# Substitutions in a minibinder against a MarR family regulator

The target was a MarR family winged helix-turn-helix transcriptional regulator from Pseudomonadota.

Target sequence: MSKHDPDPARGTPSPDGLPPTPPHSDRPTLNLTAPNRPAAIRTEPDPPSPASRPSPTTAALPGAGEGARGAAGHLGYLLRQAAHVFRQRIDQALGAIGLTAPQFSVLTMLAAYPGHSNADLARLALLTPQTMSVIVANLAAAGLIVARPHPVHGRIRRLALTEAGRSALAAAKTRVYALETALLGGLPETDEAVIRRWLAGVAAGAGSGAGETSDPD

Starting binder sequence: GLTPAERARLRREANEEAWRLMDEFDRLYRRFEAVPDPGSPEGRRLYRQIDEVIDRLEAVPRDEDFPPER

All structures and binding effects here came from computation rather than measurement.

## Candidate 1

Changing the binder from I to N at position 50 and R to N at position 62 was expected to weaken the complex greatly. I50 had rested against target H153 and I156, whereas R62 only grazed target Q130, so losing the hydrophobic side chain was the likelier cause. The starting design remained the running best.

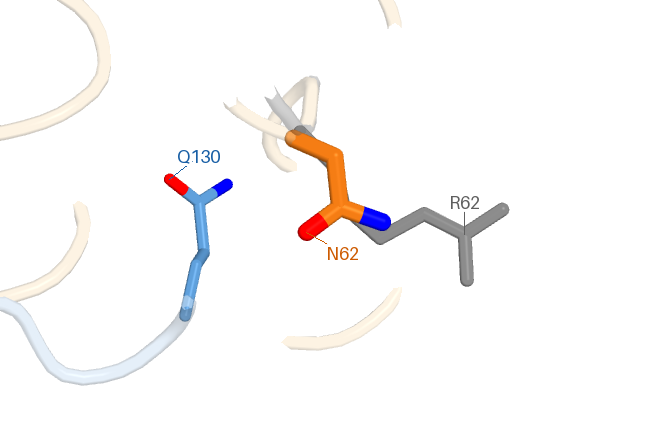
R to N at position 62 beside target Q130, with the old side chain gray, the new one orange and the target blue. Here and below, any dashes link polar atoms that lie close in one sampled model; some don't hold up in repeat predictions, and the text doesn't count them.

## Candidate 2

The predicted outcome of A to T at position 18 and Y to W at position 47 was a large loss. A18 had touched target P129, while Y47 lay against target H153 and made a backbone hydrogen bond with it. Tryptophan may have been too bulky there, and threonine suits helices less well than alanine. Neither was kept.

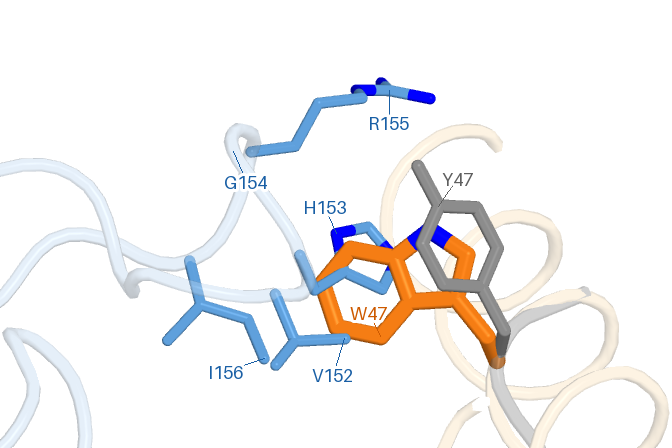
Y to W at position 47, near target V152, H153 and R155.

## Candidate 3

With W to E at position 19, Y to H at position 47 and D to S at position 51, modelled binding seemed far weaker than for the running best, which stood. W19 had covered target A122, R123, T128 and P129, Y47 had met target H153, and D51 had formed a salt bridge with target R155. Giving up both aromatic surface and a charge pair probably cost too much.

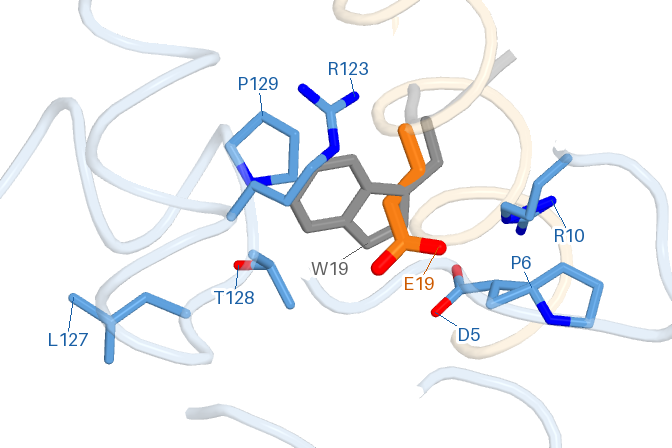
W to E at position 19, near target R123, T128 and P129.

## Candidate 4

For predicted binding, A to F at position 18, Y to Q at position 29 and V to W at position 60 were together harmful, and were dropped. Y29 had leaned on target H150 and I156, packing that glutamine may not have replaced. The new rings might also have crowded target P129 and Q130, but no reliable pose emerged to show this.

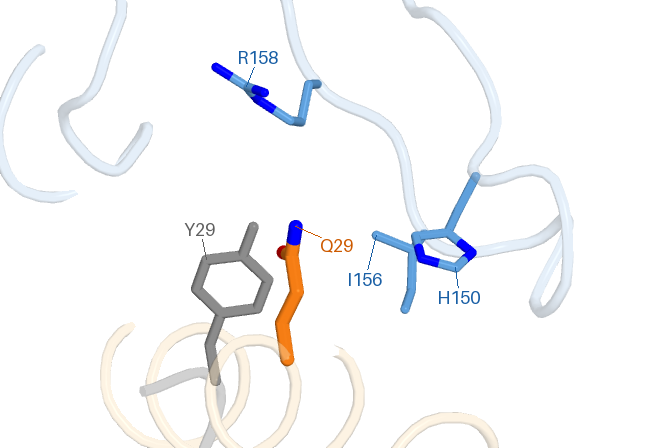
Y to Q at position 29, with target H150, I156 and R158.

## Candidate 5

W to N at position 19, D to E at position 26 and Y to N at position 47 were expected to destabilize the complex severely, and were discarded. Glutamate preserved the charge with which D26 had paired with target R123. Suspicion therefore fell more on removing the rings that had met target P129 and H153.

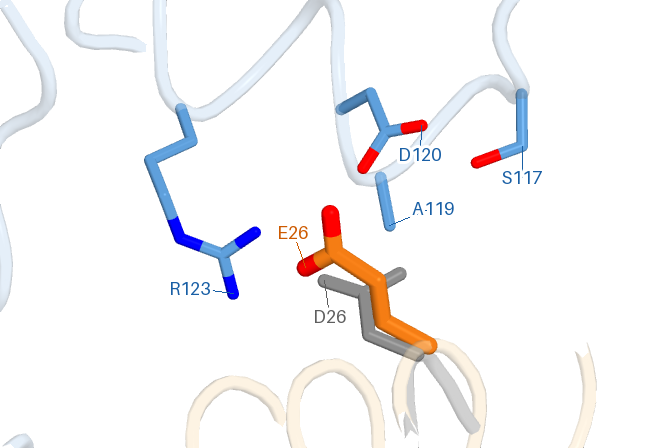
D to E at position 26, with target S117, D120 and R123.

## Candidate 6

The computed result of M to Q at position 22, I to T at position 54 and E to Q at position 58 was a steep loss, so none was retained. M22 had contacted target A119 and P129, while I54 flanked target R155 and E58 paired with its charge. Neutral polar replacements plausibly eroded both packing and attraction.

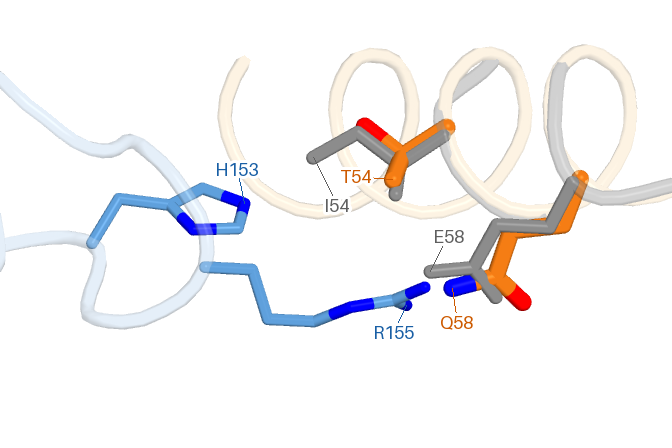
E to Q at position 58 and I to T at position 54, with target H153 and R155.

## Candidate 7

Predicted affinity with I to E at position 54 and V to L at position 60 fell far below that of the running best, still the starting design. V60 had made a backbone hydrogen bond with target Q130. Although glutamate could in principle attract target R155, the nonpolar packing of I54 against that arginine may have mattered more.

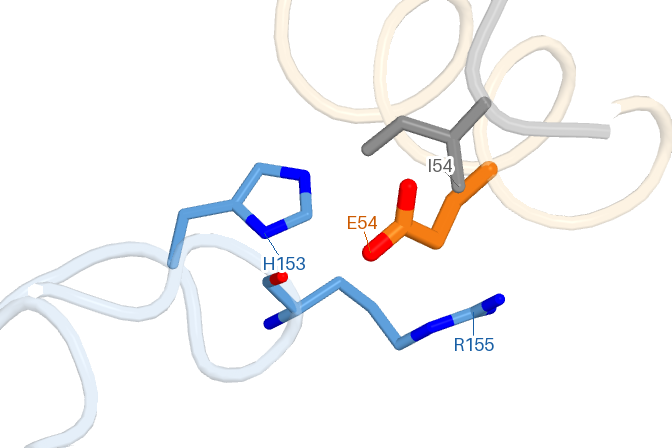
I to E at position 54, beside target H153 and R155.

## Candidate 8

N to V at position 15, A to Q at position 18 and W to F at position 19 benefited modelled binding, giving a new running best. V15 and Q18 kept the contacts with target T128 and P129, respectively. F19 retained target A122, R123 and P129 but traded T128 for A119. The binder shifted, and its D63 and E64 replaced P61 in hydrogen bonding to target Q130. The smaller ring perhaps seated better, though no substitution was tested alone.

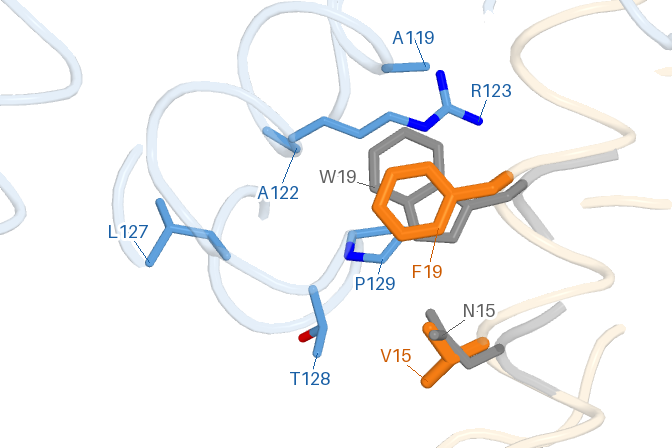
W to F at position 19 and N to V at position 15, with target A119, R123, T128 and P129.

## Candidate 9

D to S at position 23, D to K at position 26 and E to L at position 58 were predicted to weaken the complex sharply, and were not carried forward. D23 and E58 had formed salt bridges with target R123 and R155, and D26 had touched target S117. Removing acids and adding lysine probably suited this arginine-rich surface poorly.

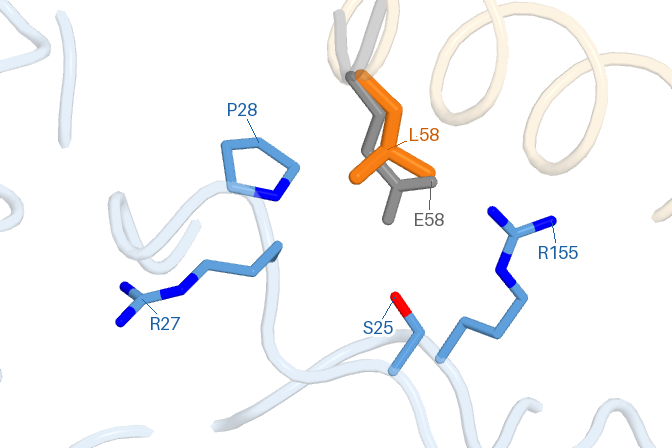
E to L at position 58, near target R27 and R155.

## Candidate 10

The predicted outcome of F to H at position 25 and Y to A at position 29 was an improvement, and both joined the running best. Both old rings had pressed on target I156. A29 still did, while H25 only brushed target R155 and I156. The pose moved, and binder D26 and E33 gained salt bridges to target R158, with E33 exchanging its hydrogen bond to target H150 for packing. Trimming bulk may have let these acids reach the arginine.

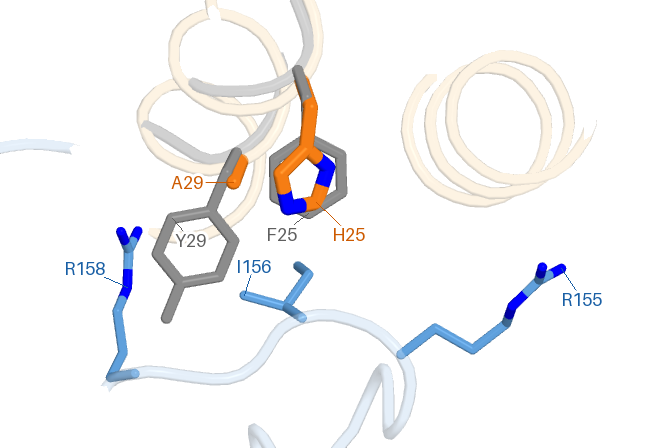
Y to A at position 29 and F to H at position 25, with target R155, I156 and R158.

## Candidate 11

With E to R at position 17, I to V at position 50 and F to L at position 66, computed binding seemed stronger than for the running best, and all were adopted. V50 met target H153 and I156 just as isoleucine had, and positions 17 and 66 made no lasting target contact before or after. The contacts did not explain the gain.

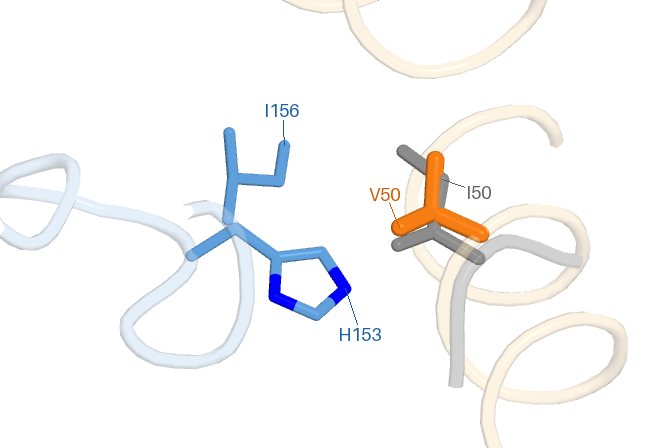
I to V at position 50, beside target H153 and I156.

## Candidate 12

D to E at position 51, D to Y at position 55 and R to L at position 62 were very harmful to predicted binding, and were set aside. Both aspartates had paired with target R155, and R62 had lain against target Q130. Tyrosine removed one negative charge, and the longer glutamate may have misplaced another.

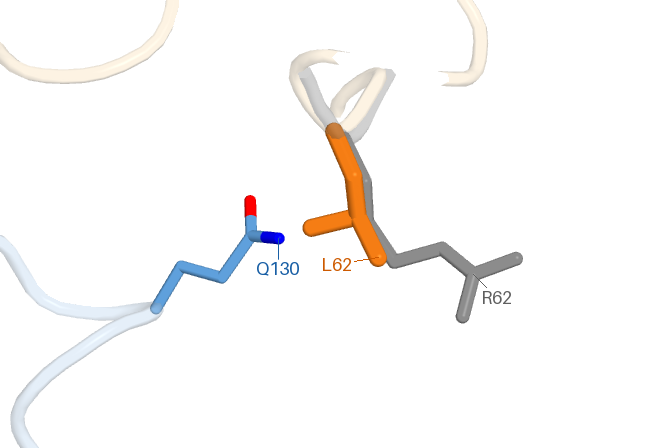
R to L at position 62, beside target Q130.

## Candidate 13

D to V at position 26, R to K at position 30 and Y to L at position 47 were expected to loosen the complex greatly, leaving the running best unchanged. Valine could not reproduce the salt bridge from D26 to target R158. The hydrogen bond from R30 to the backbone of target G115 and the fit of Y47 against target H153 may also have suffered.

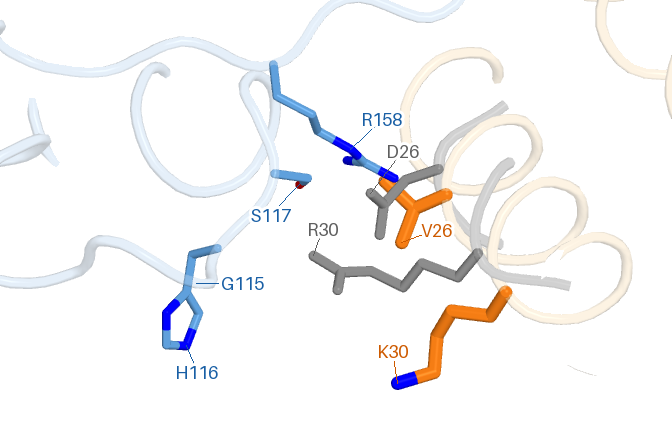
R to K at position 30 and D to V at position 26, with target G115, S117 and R158.

## Candidate 14

The modelled result of Q to W at position 18, D to S at position 26 and D to K at position 51 was a heavy loss, and none was kept. The aspartates had paired with target R158 and R155, and lysine probably repelled the latter. Tryptophan may also have been too large where Q18 had met target P129.

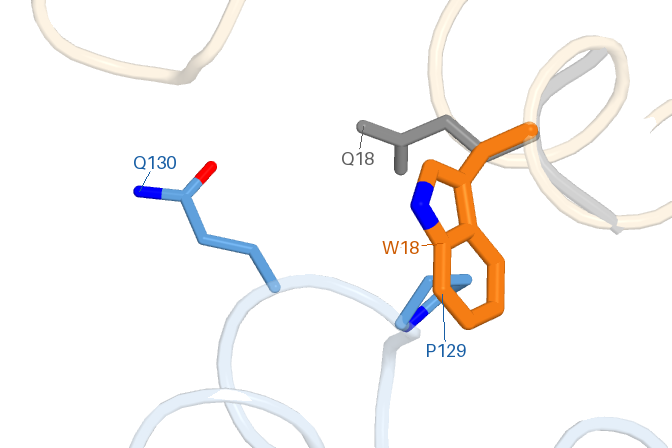
Q to W at position 18, with target P129 and Q130.

## Candidate 15

Predicted binding with A to W at position 29, R to E at position 30 and Y to K at position 47 was far weaker than for the running best. The old residues had contacted target I156, G115 and H153, respectively. Glutamate might have relieved repulsion between binder R30 and target R158, but any benefit was apparently outweighed, perhaps by losing the tyrosine ring.

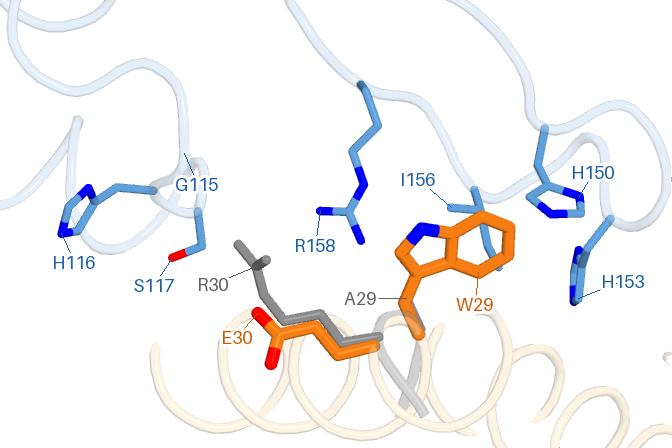
A to W at position 29 and R to E at position 30, with target G115, I156 and R158.

## What the target wants from a binder

Candidate 11, which also carried the substitutions of candidates 8 and 10, was the overall best and was predicted to be far better than the start.

Final binder sequence: GLTPAERARLRREAVERQFRLMDEHDRLARRFEAVPDPGSPEGRRLYRQVDEVIDRLEAVPRDEDLPPER

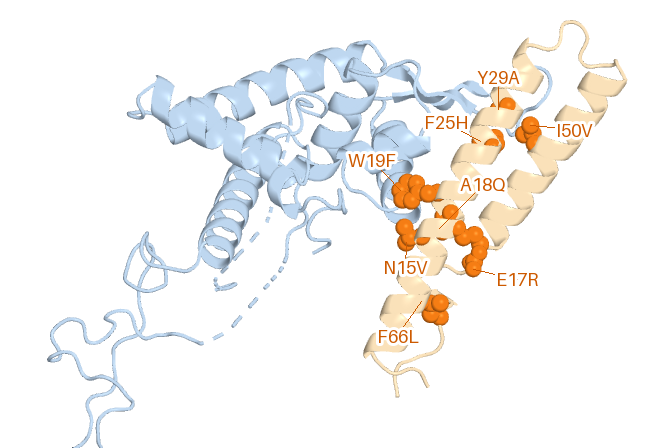
The final complex, with the target pale blue, the binder pale orange and side chains that differ from the start as orange spheres.

The predictions favored binder acids facing the target's arginines: D23 for R123, D26 and E33 for R158, and D51, D55 and E58 for R155. They also favored nonpolar packing, with binder F19 and M22 over target A119 and P129, binder F32 and V50 against target H153 and I156, and binder I54 along target R155. Binder Y47 lay against target H153, and every candidate replacing it fared far worse. Smaller residues were accommodated at binder positions 25 and 29, while binder D63 and E64 supplied hydrogen bonds to target Q130.

The predictions disfavored neutralizing or reversing those acids, putting polar residues at binder positions 19, 22, 50 or 54, and placing large rings at position 18. Because substitutions always came in groups, and none of the losing candidates yielded a dependable pose, each single-position preference remains an inference.